# Reading a nanobody's interface with a DUF2493 protein

The surface in question belongs to a DUF2493 domain-containing protein from Bacillota, and the sequence shown may be one domain of that protein. The binder, a nanobody of 113 residues, covers a patch near the C-terminus made of helix, neighbouring strands and connecting loops.

Target sequence: MQVVIVGSRDSRELTVDDLIQMIPLNCTRLISGGAEGVDQLARQAAETLGIPLTEYLPDYETYGRRAPLVRNSQIIAEADLVLAFWDMSSHGTAHTITECIRRRIPVKVIDLKQLHS

Starting nanobody: DVQLVESGGGLVQPGGSLRLSCAASESIAGIESLAWYRQGPGEQRELVAVIDSDRNTWYADSVKGRFTISRDNAKNMVYLLMSNLRPEDTAVYYCNRLGARPWGQGTQVTVSS

Computed backbone of the complex, before any changes:
Amino acid sequence: MQVVIVGSRDSRELTVDDLIQMIPLNCTRLISGGAEGVDQLARQAAETLGIPLTEYLPDYETYGRRAPLVRNSQIIAEADLVLAFWDMSSHGTAHTITECIRRRIPVKVIDLKQLHS
Amino acid sequence: DVQLVESGGGLVQPGGSLRLSCAASESIAGIESLAWYRQGPGEQRELVAVIDSDRNTWYADSVKGRFTISRDNAKNMVYLLMSNLRPEDTAVYYCNRLGARPWGQGTQVTVSS
């Protein structure tokens, strides 16, 4: 299955090991936005698990300030499952969750603040 | 600004049912996604359920199959029907637009024998 990783850029409590524990055993490819924070952890997780990573960078030249939102809509279209690591406030991740619900793409929302409670 | 006020909490025995209500001060017909969150004792707030404008739903794994979110755009209400309640469902429950602040006072649900 292909798993998309999205999340808030302020992911200070999330570790690579935490992320790996949440990735299904039948995952064959990780997909991320190639940004900082959670996306950087996705790169590390793919490397540790020995599975391919596909990164979708925002196209600022074409979409300007909307590029991260367009990018997120593109990557969830390929997902069998979306893991959304969310601080319960970031607008970009909330928008991605809404898009998953609308398009009926399975999404698991992980509360970044409860990982180490 | 749309204000959302939660009600319907209470004390209930394990295995019991409860329906929470969320009353909006203005029309919710144009609001894309409405959500219930909860915060247990000493815990951080977690997302419990979401309903979009087309009534597609999402549930946290911990409540899937037991909780049902619904919206009544004519009455400007959001509901959370909770069944087969467990002690770990004990929390203050909050209703809001997905990703929005500020939070209301919430409604306390206590599941205890």

Numbering runs sequentially along each chain and follows no antibody scheme. The patch includes the target's helix from His91 to Arg103, the strand residues Trp86, Val107 and Val109, and Met88 and Ser89 in a loop.

Every structure and every change in binding here comes from computation, not from measurement. Each candidate carries one substitution in the nanobody and is compared with the parent sequence, the best design up to that point.

## Aspartate 52 to alanine

What happens when CDR2 gives up an acidic side chain? Predicted affinity is far higher, and this candidate becomes the parent sequence. The starting nanobody cannot be placed on the target with confidence, whereas Ala52 rests against the target's Arg102. With no reliable earlier structure, we can only infer that a charge is poorly accommodated at this spot.

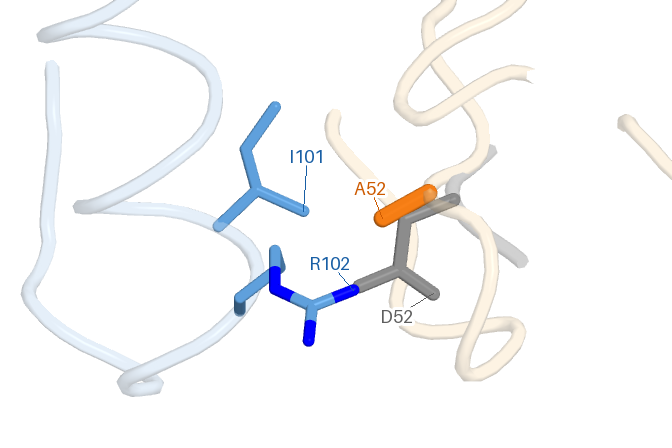
Aspartate 52 to alanine beside Ile101 and Arg102, with the old side chain gray, the new one orange and the target's residues blue. These views use one predicted model apiece and draw its polar contacts as dashes; the text counts only contacts that most of the models share.

## Serine 33 to alanine

And if a hydroxyl is removed from CDR1? This is expected to help, and Ala33 joins the parent sequence. Ser33 both touches the target's Thr98 and hydrogen-bonds to it; alanine keeps only the touch. Perhaps that bond does not repay the cost of taking a hydroxyl out of water.

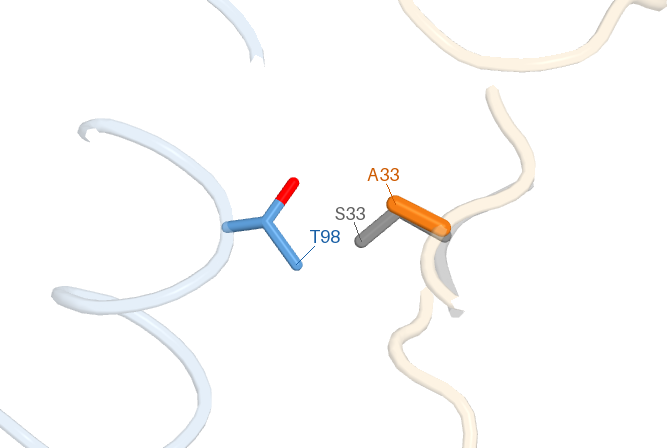
Serine 33 to alanine, with the target's Thr98.

## Threonine 57 to proline

How does CDR2 respond to a rigid ring? Predicted affinity is about the same, so the parent sequence stays. Both residues merely graze the target's Ile101. Elsewhere, the binder's Glu32 gains a salt bridge to the target's Arg102, with no evident net benefit.

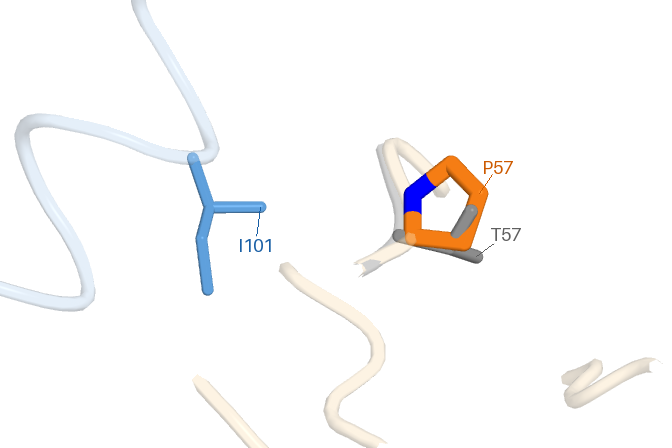
Threonine 57 to proline, with the target's Ile101.

## Alanine 33 to arginine

What does a long, positive side chain do at position 33? It is expected to hurt badly, and alanine is kept. The nanobody adopts a different pose: instead of meeting the target's Thr98, Arg33 hydrogen-bonds to the backbone of Ile23 and Pro24 and lies against Leu25 and Leu49. The original site probably has no room for it.

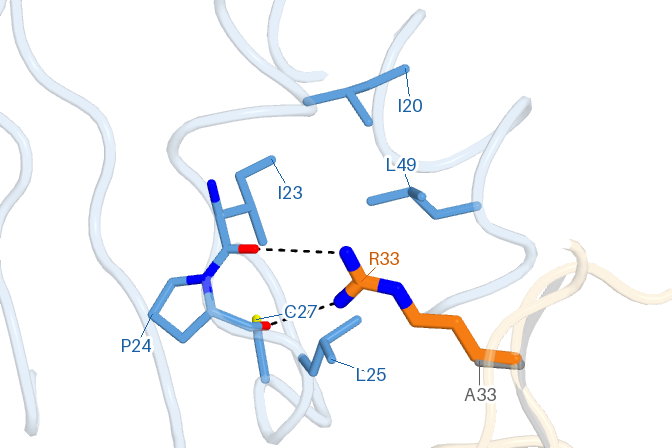
Alanine 33 to arginine near the target's Ile23, Pro24, Leu25 and Leu49, with the old binder laid onto the new pose.

## Tryptophan 58 to tyrosine

What comes of exchanging one aromatic residue for another in CDR2? Predicted affinity is essentially unchanged, and tryptophan stays. Trp58 covers the target's Ile101 and Val109 and hydrogen-bonds to the backbone of Val107. Tyrosine touches all three and bonds to the backbone of Val109 instead, so either ring seems able to offer both a hydrophobic face and a polar group. The binder's Arg101 also moves away from the similarly charged target Lys113.

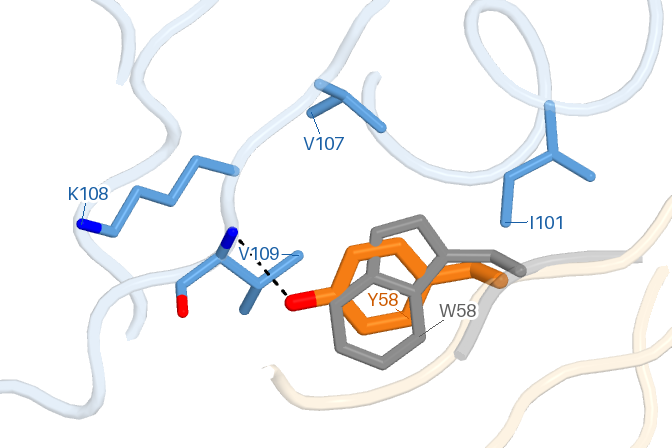
Tryptophan 58 to tyrosine, with the target's Ile101, Val107 and Val109.

## Tryptophan 58 to isoleucine

And an aliphatic side chain in the same place? Predicted affinity is far lower, so Trp58 remains. Isoleucine meets the target's Ile101 and Val107 but loses Val109 and the backbone hydrogen bond. The binder's Asp54 and Asn56 also lose contacts with the target's Arg102. Hydrophobicity alone appears insufficient here.

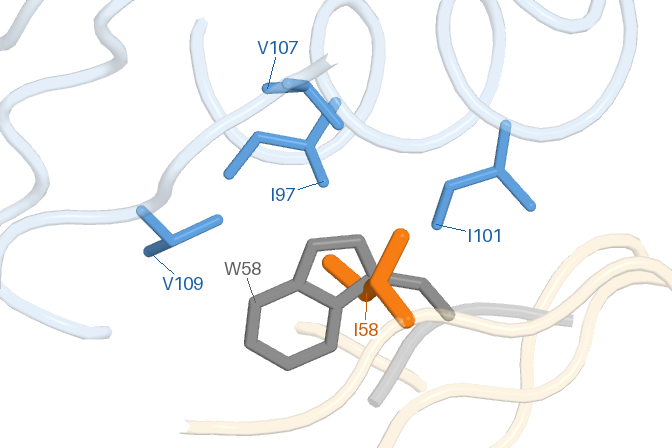
Tryptophan 58 to isoleucine, with the target's Ile101, Val107 and Val109.

## Valine 50 to leucine

What difference does one extra carbon make in CDR2? It is expected to hurt considerably, and valine is retained. Both residues touch the target's Ile101, but the binder's Leu47 now loses the target's Val109, and its Leu98 loses Ile97. A new salt bridge from binder Glu32 to target Arg102 does not compensate. The larger side chain may prop the surfaces apart.

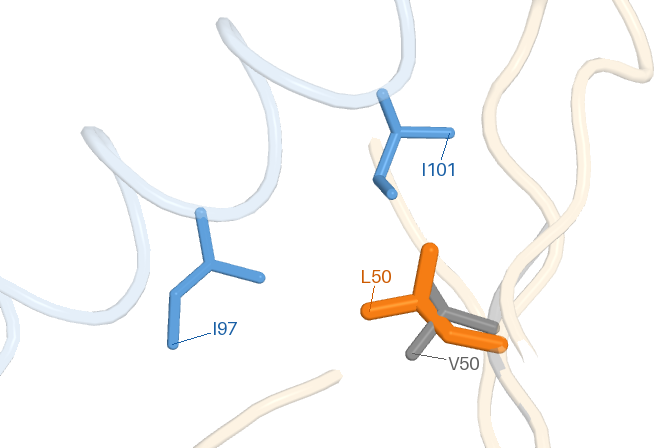
Valine 50 to leucine, with the target's Ile97 and Ile101.

## Leucine 98 to valine

What about one carbon fewer, this time in CDR3? Predicted affinity is lower, and leucine stays. Leu98 spans the target's Trp86, Ala94 and Ile97, while valine misses Ile97, suggesting that reach matters in this hydrophobic patch. The binder's Tyr37 picks up contact with Trp86, but its Arg45 loses a backbone hydrogen bond to the target's Gln114.

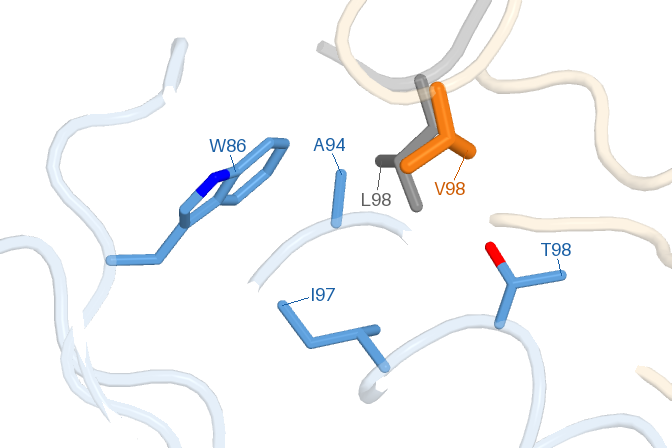
Leucine 98 to valine, with the target's Trp86, Ala94 and Ile97.

## Aspartate 54 to asparagine

What follows when an acid in CDR2 becomes an amide? The substitution is expected to help, and Asn54 enters the parent sequence. Asp54 simply lies against the target's Arg102; asparagine keeps that contact and adds a hydrogen bond to the arginine's backbone. An amide can donate to a backbone carbonyl, which a carboxylate cannot, and this plausibly explains the gain.

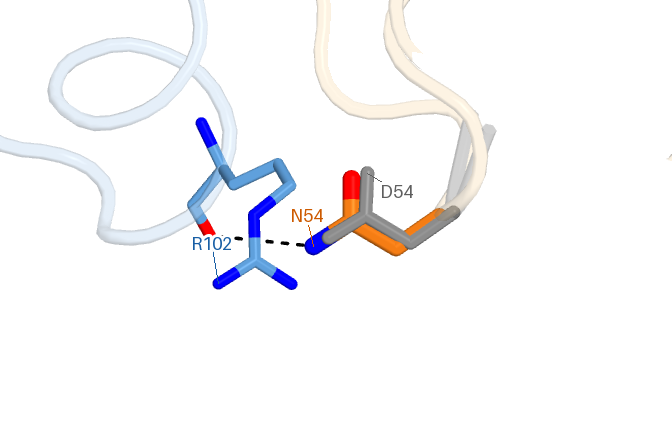
Aspartate 54 to asparagine, with the target's Arg102.

## Serine 53 to aspartate

How does an acid fare one position earlier? Predicted affinity hardly moves, and serine is kept. Ser53 only brushes the target's Arg102, whereas aspartate forms a salt bridge with it. Water competes well for exposed charges, which may be why the pairing adds so little.

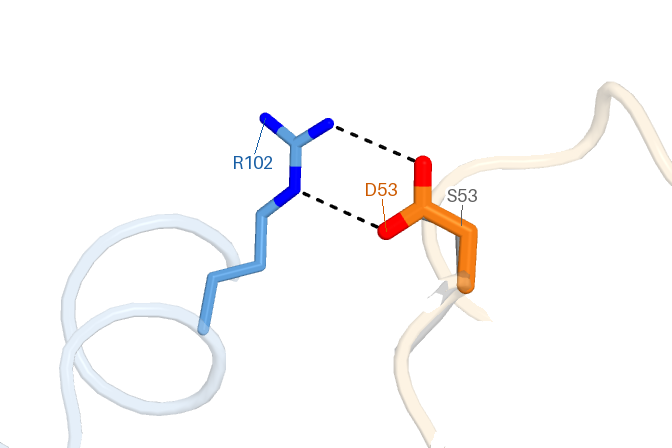
Serine 53 to aspartate, with the target's Arg102.

## Glutamate 32 to aspartate

Does the length of this CDR1 acid matter? No real change in affinity is predicted, so the parent sequence stands. Either residue makes only glancing contact with the target's Thr98, leaving little for the shortening to disturb.

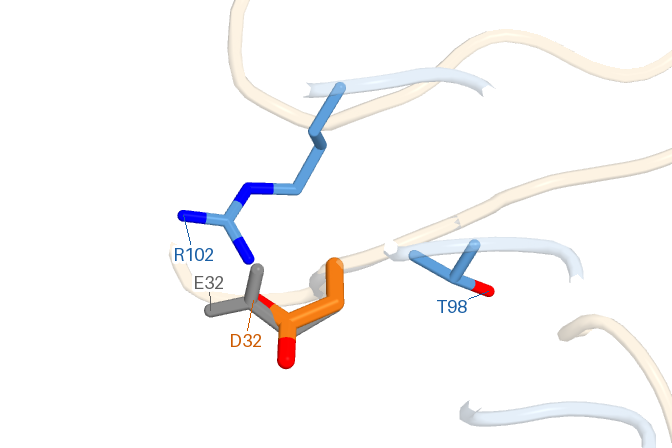
Glutamate 32 to aspartate, with the target's Thr98 and Arg102.

## Glycine 99 to arginine

What happens when a CDR3 glycine acquires a large, charged side chain? It is expected to hurt, and glycine remains. Gly99 skims the target's Trp86, Met88, Ser89, His91 and Ala94, while arginine settles against His91. The contacts do not explain the loss, though bulk or positive charge may be awkward here.

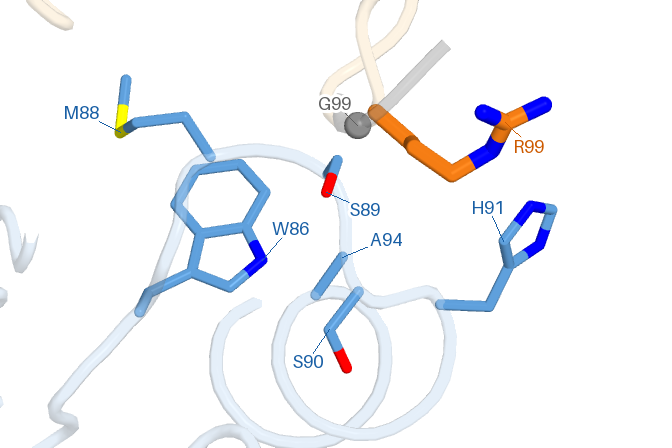
Glycine 99 to arginine, with the target's Trp86, Met88, Ser89, His91 and Ala94.

## Alanine 52 to threonine

What does a branched, polar residue do at position 52? Predicted affinity stays about level, and alanine is kept. In the current parent sequence, Ala52 only lightly meets the target's Ile101 and Arg102. Threonine presses more closely on both, while the binder's Gln44 loses the target's Lys113. The position seems to accept either of these small, uncharged residues.

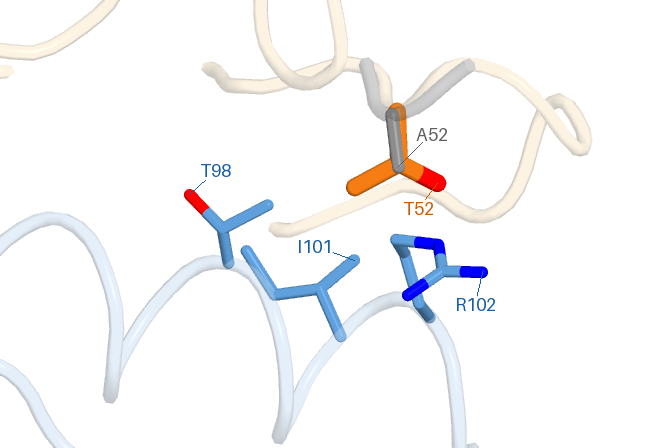
Alanine 52 to threonine, with the target's Ile101 and Arg102.

## Threonine 57 to methionine

How about a long, flexible side chain at position 57? It is expected neither to help nor to hurt, so threonine stays. Methionine, like threonine and proline, scarcely reaches the target's Ile101, which suggests a peripheral position. The contact between binder Gln44 and target Lys113 disappears here too.

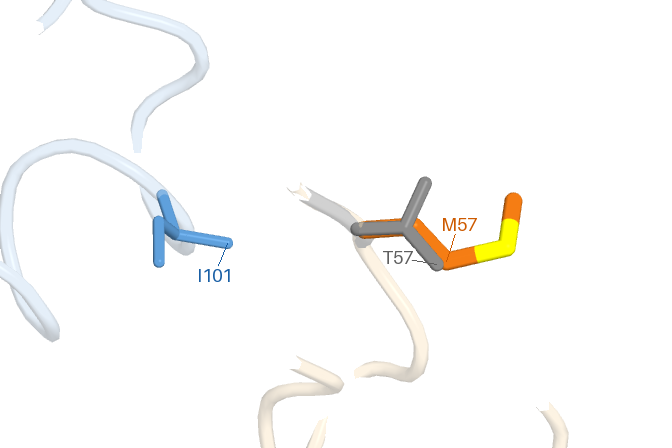
Threonine 57 to methionine, with the target's Ile101.

## Glycine 99 to glutamine

What would a neutral amide do at position 99? Predicted affinity is much the same, and glycine is retained. In place of glycine's faint contacts, glutamine hydrogen-bonds to the target's His91 and rests against His91 and Ala94. There is evidently some room, though the new contacts may only offset lost flexibility.

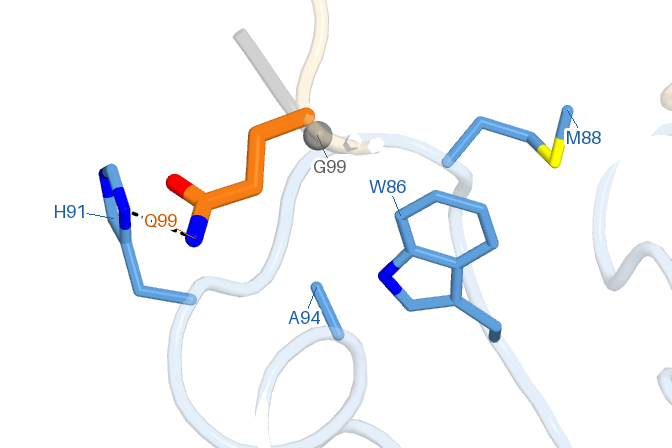
Glycine 99 to glutamine, with the target's His91 and Ala94.

## Glycine 99 to serine

And a small hydroxyl there? The candidate matches the parent sequence in predicted affinity and is not carried forward. Serine also hydrogen-bonds to the target's His91, which glycine only skims. With both neutral residues tolerated, arginine's penalty looks tied to its charge or greater length.

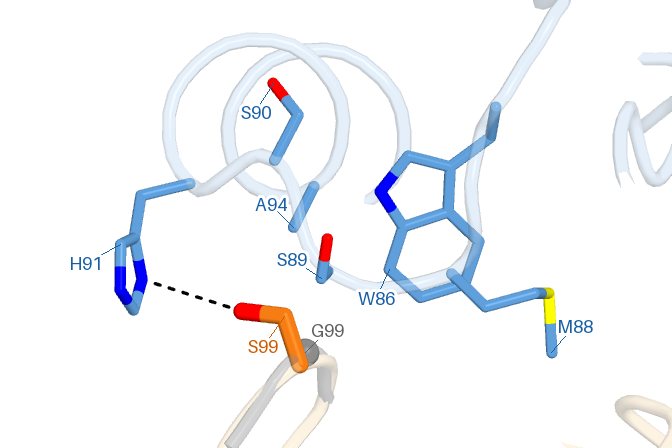
Glycine 99 to serine, with the target's Ser89, His91 and Ala94.

## Arginine 101 to histidine

What is the effect of a shorter, mostly neutral residue at this CDR3 position? Predicted affinity barely shifts, and arginine stays. The binder's Arg101 lies near the target's Lys113, positive beside positive; histidine avoids that pairing and just brushes the target's Ser89. Any repulsion is probably weak.

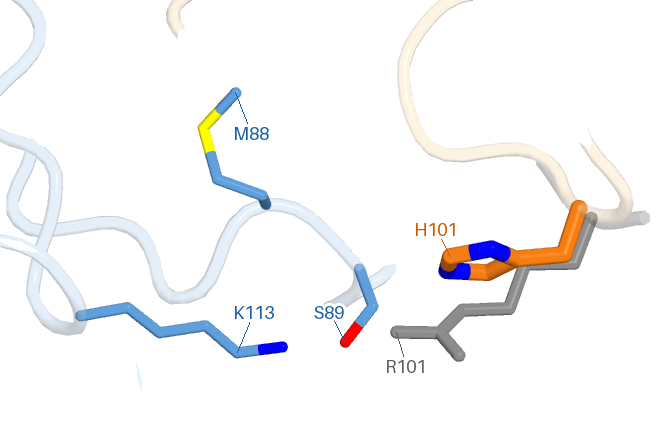
Arginine 101 to histidine, with the target's Ser89 and Lys113.

## Asparagine 56 to tryptophan

What if a CDR2 amide gives way to a large ring? Predicted affinity is much lower, so asparagine is kept. Asn56 hydrogen-bonds to the backbone of the target's Ile101 and Arg102 and touches Ile101 and Arg104. Tryptophan preserves the touching but not the bonds, which likely accounts for the drop. New contacts with Arg102, a salt bridge from the binder's Glu32 and packing by its Ala52, do not make up for it.

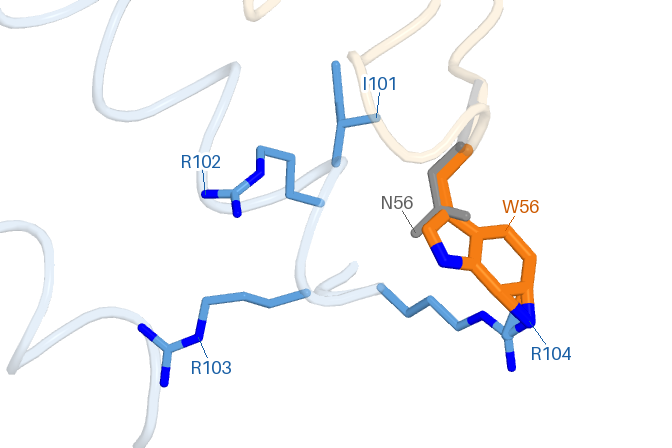
Asparagine 56 to tryptophan, with the target's Ile101, Arg102 and Arg104.

## Leucine 98 to tyrosine

How does an aromatic ring fare at position 98? It is expected to hurt severely, and leucine remains. Leu98 fits against the target's Trp86, Ala94 and Ile97, but the tyrosine candidate yields no dependable model of the complex. We cannot inspect its contacts, though a longer, rigid, polar-tipped side chain may simply not fit.

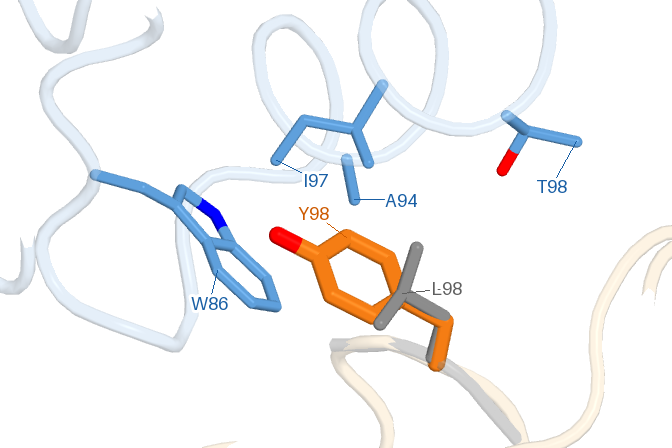
Leucine 98 to tyrosine near the target's Trp86, Ala94 and Ile97, with the variant laid onto the earlier design's pose.

## The resulting nanobody

The best design overall combines aspartate 52 to alanine, serine 33 to alanine and aspartate 54 to asparagine. Its predicted affinity is far higher than the starting nanobody's, and its interface is modelled with confidence.

Final sequence: DVQLVESGGGLVQPGGSLRLSCAASESIAGIEALAWYRQGPGEQRELVAVIASNRNTWYADSVKGRFTISRDNAKNMVYLLMSNLRPEDTAVYYCNRLGARPWGQGTQVTVSS

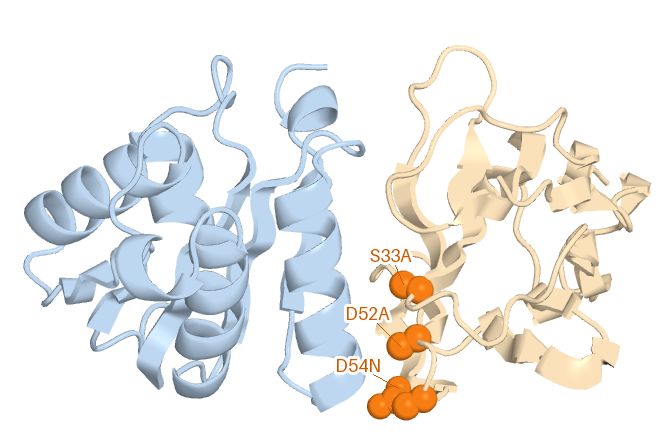
The whole final complex, with the target pale blue, the binder pale orange and the side chains that differ from the start as orange spheres.

## What this target asks of a binder

The predictions favor closely fitted hydrophobic side chains: alanine at binder position 33 against the target's Thr98, valine at 50 against Ile101, and leucine at 98 across Trp86, Ala94 and Ile97. Position 58 does best with tryptophan or tyrosine, which cover Ile101 and Val109 while bonding to the strand's backbone. The binder's framework also takes part, with Tyr37 and Leu47 against the target's Met88, although neither was varied.

At the end of the target's helix, the predictions favor asparagines at binder positions 54 and 56, which hydrogen-bond to the backbone around Ile101 and Arg102, together with a small, uncharged residue at 52. Positions 32, 53, 57 and 101 tolerate the substitutions tried, and 99 accepts glycine, serine or glutamine.

What should be avoided? The predictions disfavor extra bulk at 33, 50, 56 and 98, smaller aliphatic replacements at 58 and 98, aspartate at 52 and 54, and arginine at 99. Added salt bridges to the target's Arg102 bring no predicted net gain in these candidates; close fit and hydrogen bonds to the backbone appear to matter more.